The target is small nuclear ribonucleoprotein Sm D3 from Stramenopiles, possibly a single domain of it: TVGVPISLLHEGEGRTVTVELKNGEVYRGHLAESEDSMNCQLSDVVLTQRDGQKAKLELVYVRGSQIKLVILPDILKNSPLLGKV

The starting binder is an antibody Fv: VH: QVQLQQSGPRLVRPSQTLSLTCAISGDSVTADYVRWSWIRQSPSRGLEWLGRTEYDEEWFNDYAVSVKSRITVNPDTSRNQFTLQLNSVTPEDTALYYCARSIFYEDGRRRSYFDYWGQGTLVTVSS VL: QSALTQPASVSGSPGQSITISCTGTSSDIGFNKLVNWYQQHPDKAPKVLLYEVSKRPSGVSSRFSGSKSGNTASLTISGLQAEDQADYHCSSPSLRLGRVFGGGTKLTVL

Modelled complex:
């Protein structure tokens, strides 16, 4: 919603993140790259579908427009970027 | 050292099922962060990844779109091996078949390449 | 489906450097840094040379280097030696196809 979340998303690169899409799918994996548009490249992903079924994907590109929520590691809660908002 | 030993028939008739086995030594088919794949090679298509199985609290499979409707990769924990079944074969399935291991995460480092391969099994599909 | 295009062959003389290209689309090479290169001598299984575009596993000579620009990855072999004569394959994950390989490049050392 705000520009600060995109800066924090970039700080999540190299870490395991969870991305929930608007369609209810949940992707958990390594955030390899993120773009200012919120597009994300995730690797070694566990996809949890709406019915709870899981799949393992080597690489996934998630369009920012499809993202409902991104969950970042707790270490990033204390990021100086969040403190400035 | 990890070794992958392949076995299976070298001649399969069209419309039958191609079955190959890859026995693992020096590692476990349920090892963490390891994927077990089948890859084939032919002069016309080069190397072609077919599919994989991996264990992460349960078994997961992923298959190449080109063969998804015909392929199954099955682990066998009691014999520490995994198998390829490819149904309804045609002469276009004639190829040198490899099993291979890849590690995608080790010691905090991410990797994604095939580090150990079987010796290959040339399978001919013909009458 | 093969999404990656490599030249069918390249040649070079001992001591020279050569480069092998691997071109795909934005949905395979263009969007990720997970391009691998494999060397394959006759009658042997492929052996990894590079992963993540340019990283070398332990035991691989520094004569092998890699790069990527846009939709093209490149393998460079410097100081060519006779034993470098082999087939070279690139590989990348694809968003829709799983892992794909290039068609392979035969390197001849003259």
């Amino acid at each position: 919603t705000v520009g600060v979340p995109i800066s924090l998303l970039h700080e999540g690169e190299g870490r395991t993140v969870t991305v929930e899409l608007k369609n209810g799918e949940v992707y958990r994996g390594h955030l390899a790259e993120s773009e200012d548009s919120m597009n994300c490249q995730l690797s070694d992903v566990v996809l949890t579908q709406r019915d709870g079924q899981k799949a393992k994907l080597e690489l996934v590109y998630v369009r920012g427009s499809q993202i409902k929520l991104v969950i970042l590691p707790d270490i990033l809660k204390n990021s100086p970027l969040l403190g400035k908002v | 050292q990890v070794q992958l030993q392949q076995s299976g028939p070298r001649l399969v008739r069209p419309s039958q099922t191609l079955s190959l086995t890859c026995a693992i030594s020096g590692d476990s088919v349920t090892a963490d962060y390891v994927r077990w794949s089948w890859i084939r090679q032919s002069p016309s298509r080069g190397l072609e990844w077919l599919g994989r199985t991996e264990y992460d609290e349960e078994w997961f499979n992923d298959y190449a779109v080109s063969v998804k409707s015909r392929i199954t990769v099955n682990p066998d924990t009691s014999r520490n091996q995994f198998t390829l079944q490819l149904n309804s074969v045609t002469p276009e399935d004639t190829a040198l078949y490899y099993c291979a291991r890849s590690i995608f995460y080790e010691d905090g480092r991410r990797r994604s390449y095939f580090d150990y391969w079987g010796q290959g099994t040339l399978v001919t599909v013909s009458s | 489906q093969s999404a990656l295009t490599q030249p069918a062959s390249v040649s070079g003389s001992p001591g020279q450097s050569i480069t092998i290209s691997c071109t795909g689309t934005s949905s395979d090479i263009g969007f990720n840094k997970l391009v691998n290169w494999y060397q394959q001598h006759p009658d042997k299984a492929p052996k990894v040379l590079l992963y993540e575009v340019s990283k070398r596993p332990s035991g691989v000579s520094s004569r092998f280097s890699g790069s990527k620009s846009g939709n093209t990855a490149s393998l460079t072999i410097s100081g060519l030696q006779a034993e470098d004569q082999a087939d070279y394959h690139c590989s990348s994950p694809s968003l829709r196809l799983g892992r794909v390989f290039g068609g392979g490049t035969k390197l001849t050392v003259l």

The site is mostly β-strand surface. It includes target H30, E33, Q41, S43, the stretch from K54 to Y61, and D44, which like E58 lies in a loop. Numbering runs sequentially along each chain and follows no antibody scheme. All structures and binding outcomes here are computed predictions, not measurements.

Step 1, heavy-chain R35H in CDR-H1, is predicted to weaken binding. The arginine forms a salt bridge with target D44, whereas the histidine variant cannot be placed reliably. Histidine is shorter and mostly neutral, so it probably cannot replace that pairing. The starting design stays.

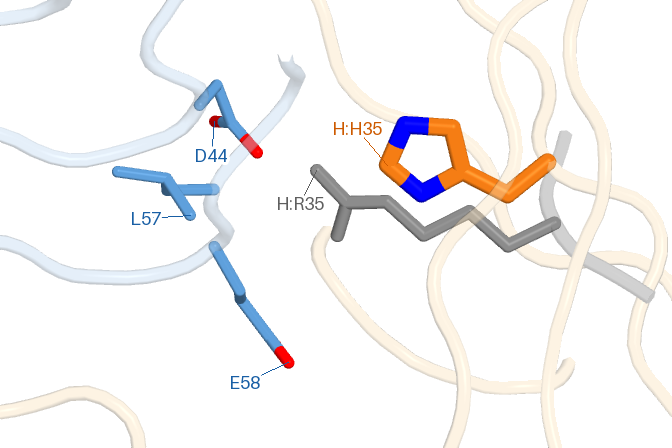
Heavy-chain R35H near target D44, L57 and E58, with the old side chain gray, the new one orange and target residues blue. Throughout, dashed lines are the polar contacts of just the one model drawn; the text follows the consensus of the predictions, so the two can differ.

Step 2 combines heavy-chain F104Y + light-chain L34M, and predicted binding is improved. In CDR-H3, the tyrosine rests against target D44 as the phenylalanine does, and adds a hydrogen bond to target K56. In CDR-L1, the methionine settles against target L59, which the leucine only grazes. Elsewhere, light-chain L95 loses contact with target V60. Either the new hydroxyl or the closer nonpolar fit could explain the gain. Both substitutions carry forward in the best design so far.

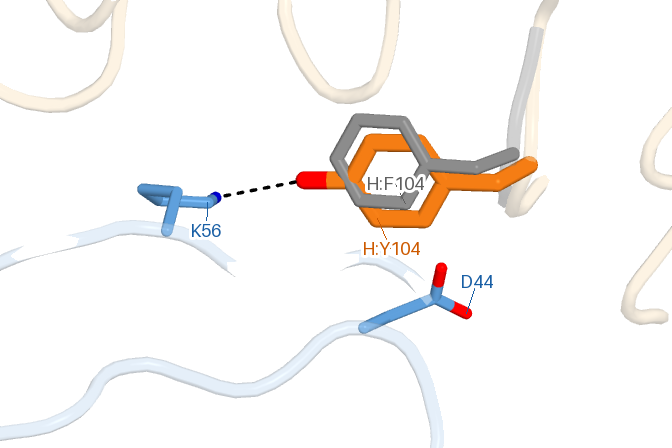
Heavy-chain F104Y beside target D44 and K56.

In step 3, heavy-chain R52K + D56G, the predicted effect is negative. Both positions are in CDR-H2, where the arginine hydrogen-bonds to the backbone of target K56 and the aspartate forms a salt bridge with its side chain. Their replacements hardly reach that residue. A looser hold on target K56 is the likely cost, though it cannot be assigned to either substitution, and neither is kept.

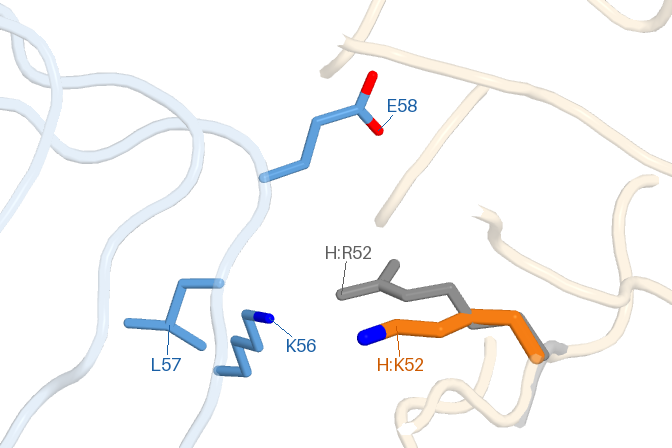
Heavy-chain R52K with target K56, L57 and E58.

Step 4, heavy-chain F60Q + S112K, is predicted to weaken binding greatly. In CDR-H2, the phenylalanine lies across target K54, A55 and K56, while the serine in CDR-H3 hydrogen-bonds to target E58. The variant gives no dependable bound structure. Losing the nonpolar ring could be responsible, as could having to fit a long, charged lysine in place of serine. The pair is dropped.

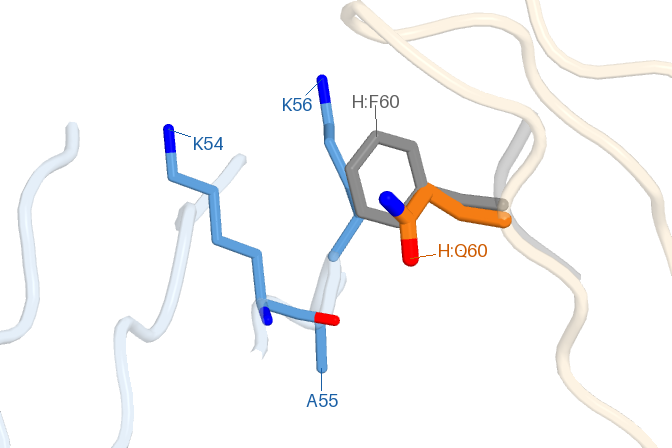
Heavy-chain F60Q laid onto the earlier design's pose, with target K54, A55 and K56.

With light-chain K33P in step 5, predicted binding is essentially unchanged. This CDR-L1 position trades a salt bridge with target E33 for contact with target A32. Other contacts shift too: heavy-chain R35 gains a salt bridge with target E58, for example, while light-chain F31 leaves target L59. The original bridge appears dispensable, or else these shifts offset its loss. The lysine stays.

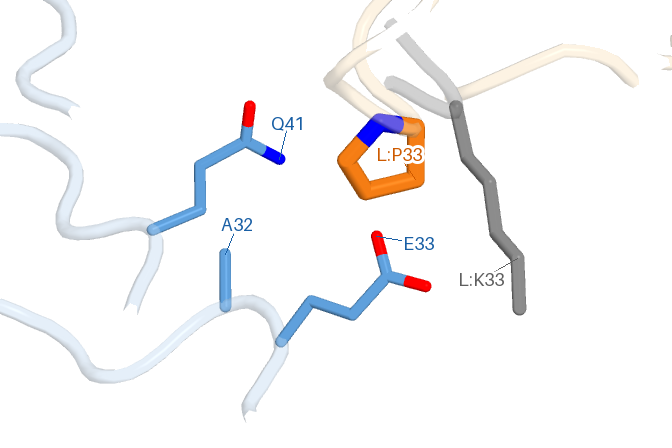
Light-chain K33P near target A32, E33 and Q41.

Step 6 makes heavy-chain E54L, and predicted binding is sharply reduced. The CDR-H2 glutamate lies against target K56 and pairs with its charge. With leucine, the binder's placement is uncertain. Leucine offers similar bulk but cannot form a salt bridge, which suggests that the negative charge matters here. The glutamate is retained.

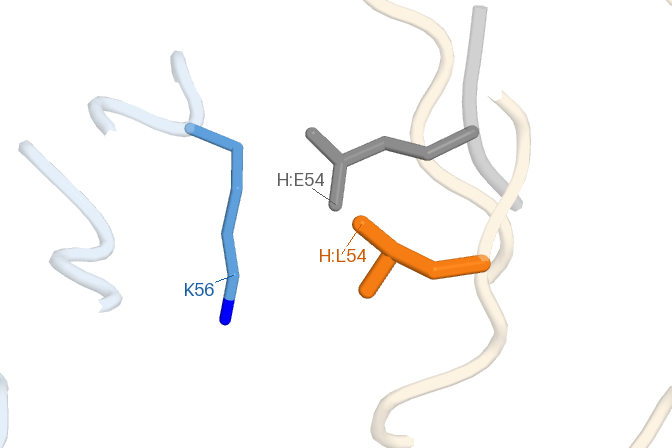
Heavy-chain E54L beside target K56.

Light-chain N32S, in step 7, is predicted to strengthen binding. Asparagine and serine both touch target L59 from CDR-L1, so the contacts do not explain the gain. The serine joins the best design so far.

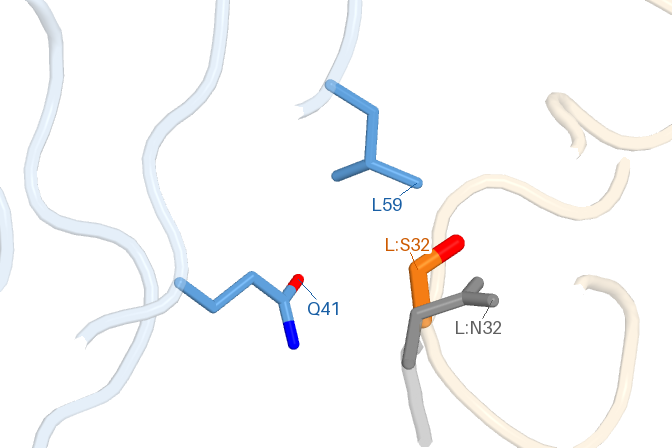
Light-chain N32S with target Q41 and L59.

For step 8, heavy-chain Y104H + light-chain R99H, the predicted effect is strongly negative. The CDR-H3 histidine still meets target D44 but lacks the tyrosine's hydrogen bond to target K56. In CDR-L3, the arginine's salt bridge with target E58 gives way to a glancing contact. Heavy-chain R52 also switches from the backbone of target K56 to a salt bridge with target E58, and light-chain M34 loses contact with that glutamate. The histidines seem too short to preserve the original polar contacts, but their separate costs are unknown. Both are discarded.

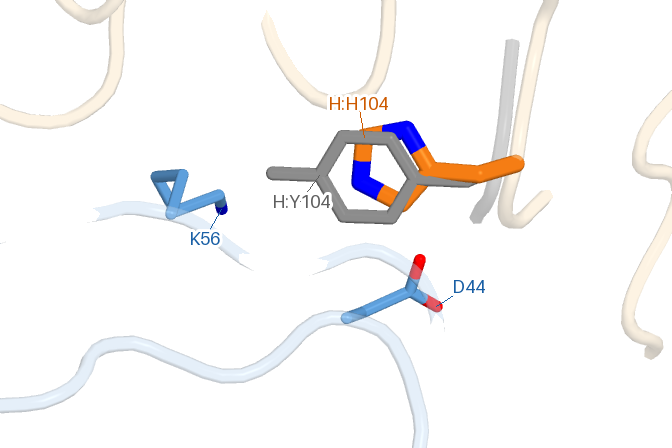
Heavy-chain Y104H near target D44 and K56.

Step 9 is heavy-chain F60A, and predicted binding is greatly reduced. No reliable pose emerges once the ring covering target K54, A55 and K56 is cut back to a methyl group. Lysines have long hydrocarbon stems, and alanine is probably too small to cover them. This also makes the loss of the ring a plausible contributor in step 4. The phenylalanine stays.

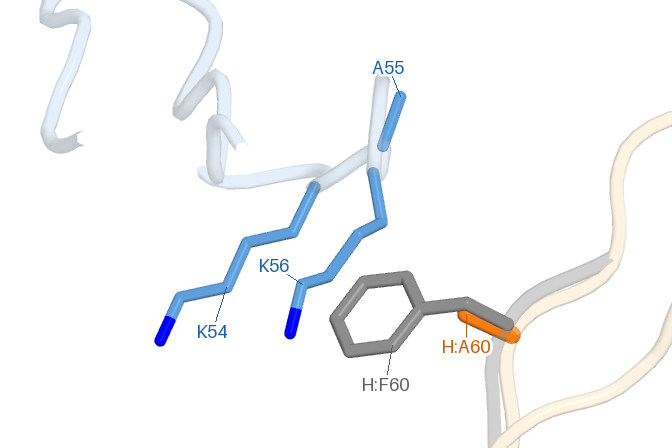
Heavy-chain F60A laid onto the earlier design's pose, beside target K54, A55 and K56.

In step 10, light-chain F31L leaves predicted binding about the same. The leucine in CDR-L1 keeps the backbone hydrogen bond to target Q41 and the contact with target Y61. It gives up the ring's packing against target Q41 and L59, and light-chain S32 also loses touch with target L59. That extra packing apparently adds little, and a backbone bond needs no particular side chain. The substitution is not adopted.

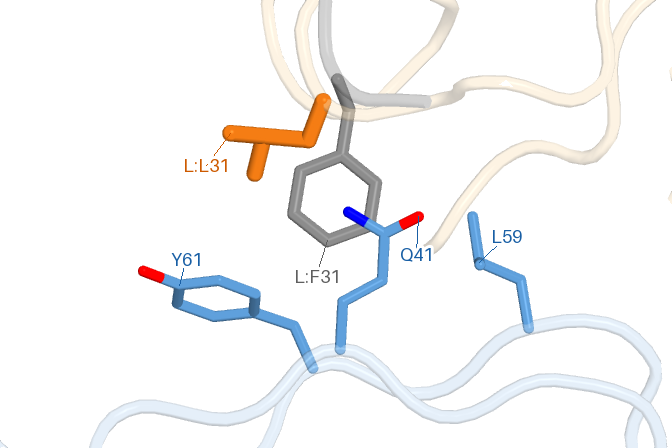
Light-chain F31L with target Q41, L59 and Y61.

Step 11 introduces light-chain S32R, and the predicted effect is roughly neutral. The arginine maintains contact with target L59, reaches target A32 and Q41, and hydrogen-bonds to the latter. Meanwhile, light-chain F31 loses its hydrogen bond to target Q41 and its packing against target Q41 and L59, so gains and losses may cancel. Since arginine does about as well as serine, small size alone is unlikely to explain step 7. The serine remains.

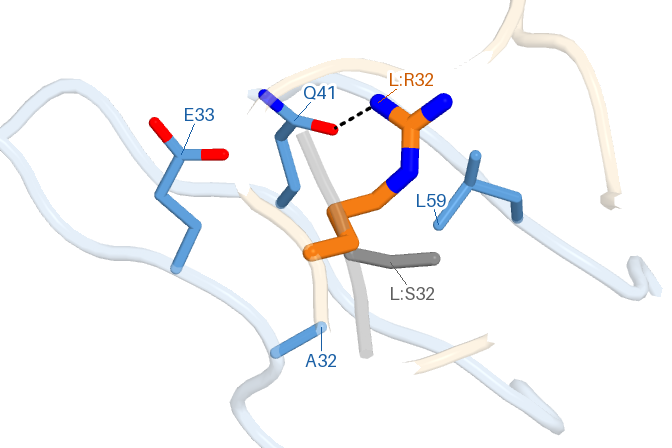
Light-chain S32R near target A32, E33, Q41 and L59, with the old binder laid onto the new pose.

Heavy-chain R110N, in step 12, is predicted to weaken binding. From CDR-H3, the arginine lies against target H30, hydrogen-bonds to it and forms a salt bridge with target D44. The asparagine makes no lasting contact, and heavy-chain R52 loses its bond to the backbone of target K56. The position probably depends on arginine's reach and charge, and it is left as it was.

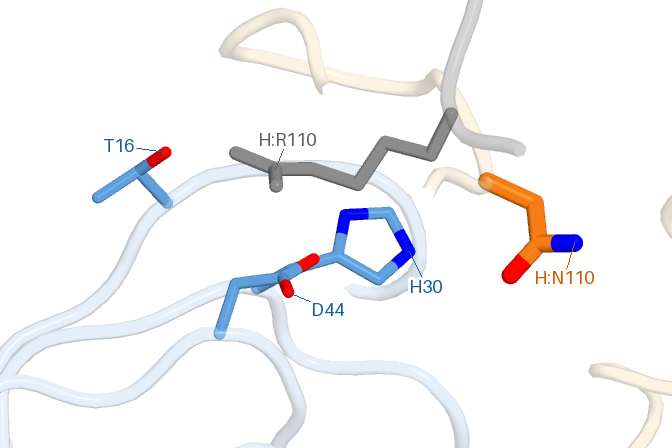
Heavy-chain R110N with target T16, H30 and D44.

Step 13, heavy-chain E54R, has a large negative predicted effect. It puts a positive charge where the glutamate pairs with target K56, and the resulting complex cannot be modelled with confidence. Repulsion is plausible, but neutral leucine also fares badly, so the shared cause is more likely the missing acid. The glutamate again stays.

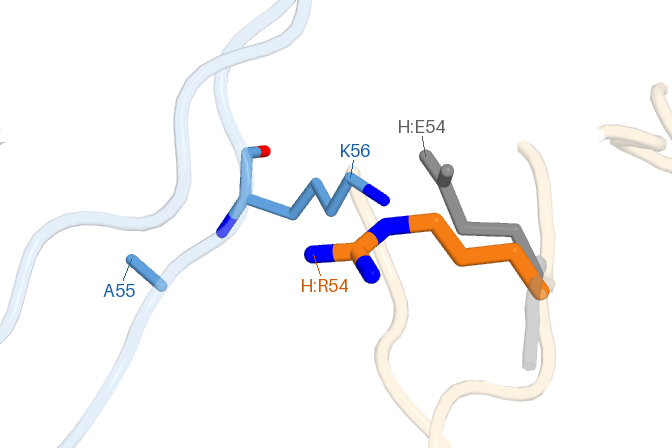
Heavy-chain E54R laid onto the earlier design's pose, near target A55 and K56.

With heavy-chain S112H in step 14, predicted binding is improved. In the best design so far, this serine only brushes target E58. The histidine instead sits against target D44 and hydrogen-bonds to it. The larger polar side chain seems to make better use of the position, enough to outweigh any repulsion as heavy-chain R35 comes close to the similarly charged target K56. The histidine carries forward.

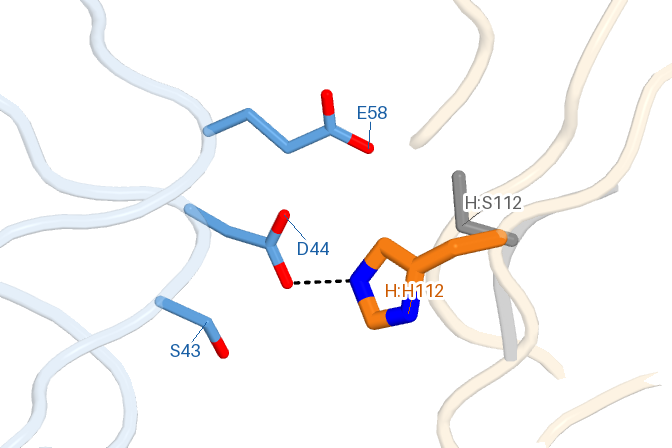
Heavy-chain S112H beside target S43, D44 and E58.

Step 15 pairs heavy-chain F60L + light-chain F31L, and predicted binding is about unchanged. The heavy-chain leucine still covers target K54 and K56, and touches target V46 in place of A55. The light-chain leucine keeps the same contacts as in step 10. Among the other shifts, heavy-chain N61 gains a backbone-to-backbone hydrogen bond with target K56, and heavy-chain R52 gains a salt bridge with target E58. Taken with the alanine result, this suggests that heavy-chain position 60 needs nonpolar bulk more than an aromatic ring. Neither substitution is kept.

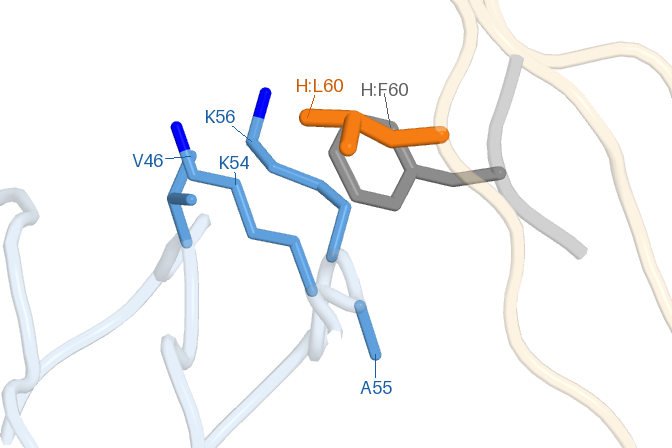
Heavy-chain F60L with target V46, K54, A55 and K56.

Step 16, heavy-chain R35L, is predicted to weaken binding severely. The arginine forms a salt bridge with target D44 and lies against target E58, while the leucine holds no steady contact. Heavy-chain R52 also loses its bond to the backbone of target K56. As with histidine in step 1, the inference is that these acids favor a long, positive side chain, even with target K56 nearby. The arginine is retained.

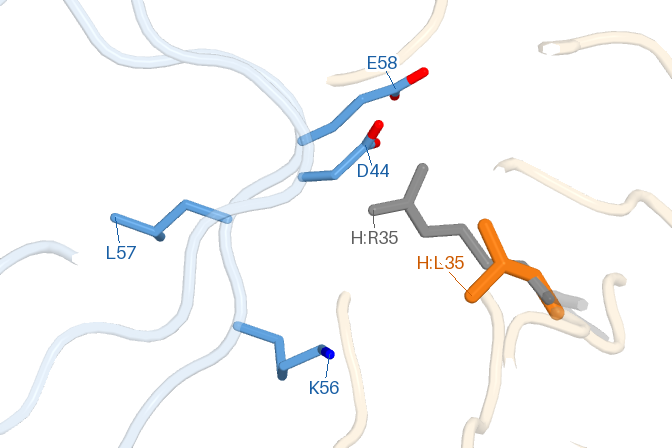
Heavy-chain R35L near target D44, K56, L57 and E58.

The best design overall comes from step 14 and carries heavy-chain F104Y + S112H and light-chain N32S + L34M. Its predicted binding is greatly improved over the start, although confidence in the modelled interface is only moderate.

Its sequence is: VH: QVQLQQSGPRLVRPSQTLSLTCAISGDSVTADYVRWSWIRQSPSRGLEWLGRTEYDEEWFNDYAVSVKSRITVNPDTSRNQFTLQLNSVTPEDTALYYCARSIYYEDGRRRHYFDYWGQGTLVTVSS VL: QSALTQPASVSGSPGQSITISCTGTSSDIGFSKMVNWYQQHPDKAPKVLLYEVSKRPSGVSSRFSGSKSGNTASLTISGLQAEDQADYHCSSPSLRLGRVFGGGTKLTVL

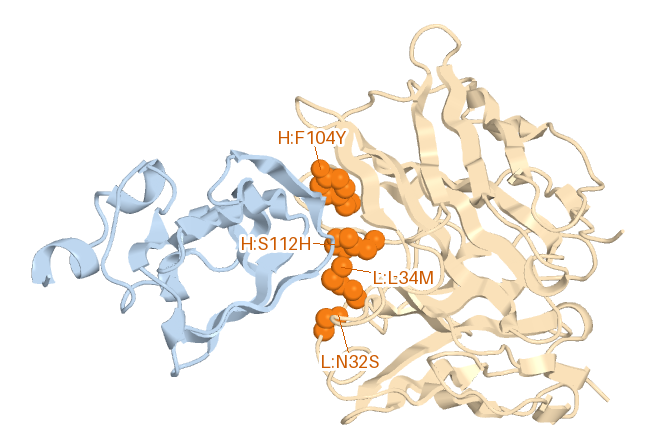
The whole final complex, with the target pale blue, the binder pale orange and the side chains that differ from the start as orange spheres.

The predictions favor a binder that complements the charges of target D44, K56 and E58. Target K56 calls for an acid at heavy-chain position 54, with a sizeable nonpolar residue, phenylalanine or leucine, at heavy-chain position 60. Target D44 is best served by arginines at heavy-chain positions 35 and 110 and a hydrogen-bonding histidine at heavy-chain position 112. Heavy-chain R52, D56 and Y104 around target K56, and light-chain M34 and R99 at target E58, are also worth keeping, though their evidence comes only from paired substitutions.

Light-chain positions 31 to 33 are more tolerant, with serine favored over asparagine at position 32 and arginine about equal to serine. Added contacts there need not improve predicted binding, since they can displace a neighbor's. The changes to avoid are neutralizing or reversing the charge of heavy-chain E54, stripping the nonpolar bulk from heavy-chain F60, and replacing the arginines that face the target's acids with shorter, uncharged residues.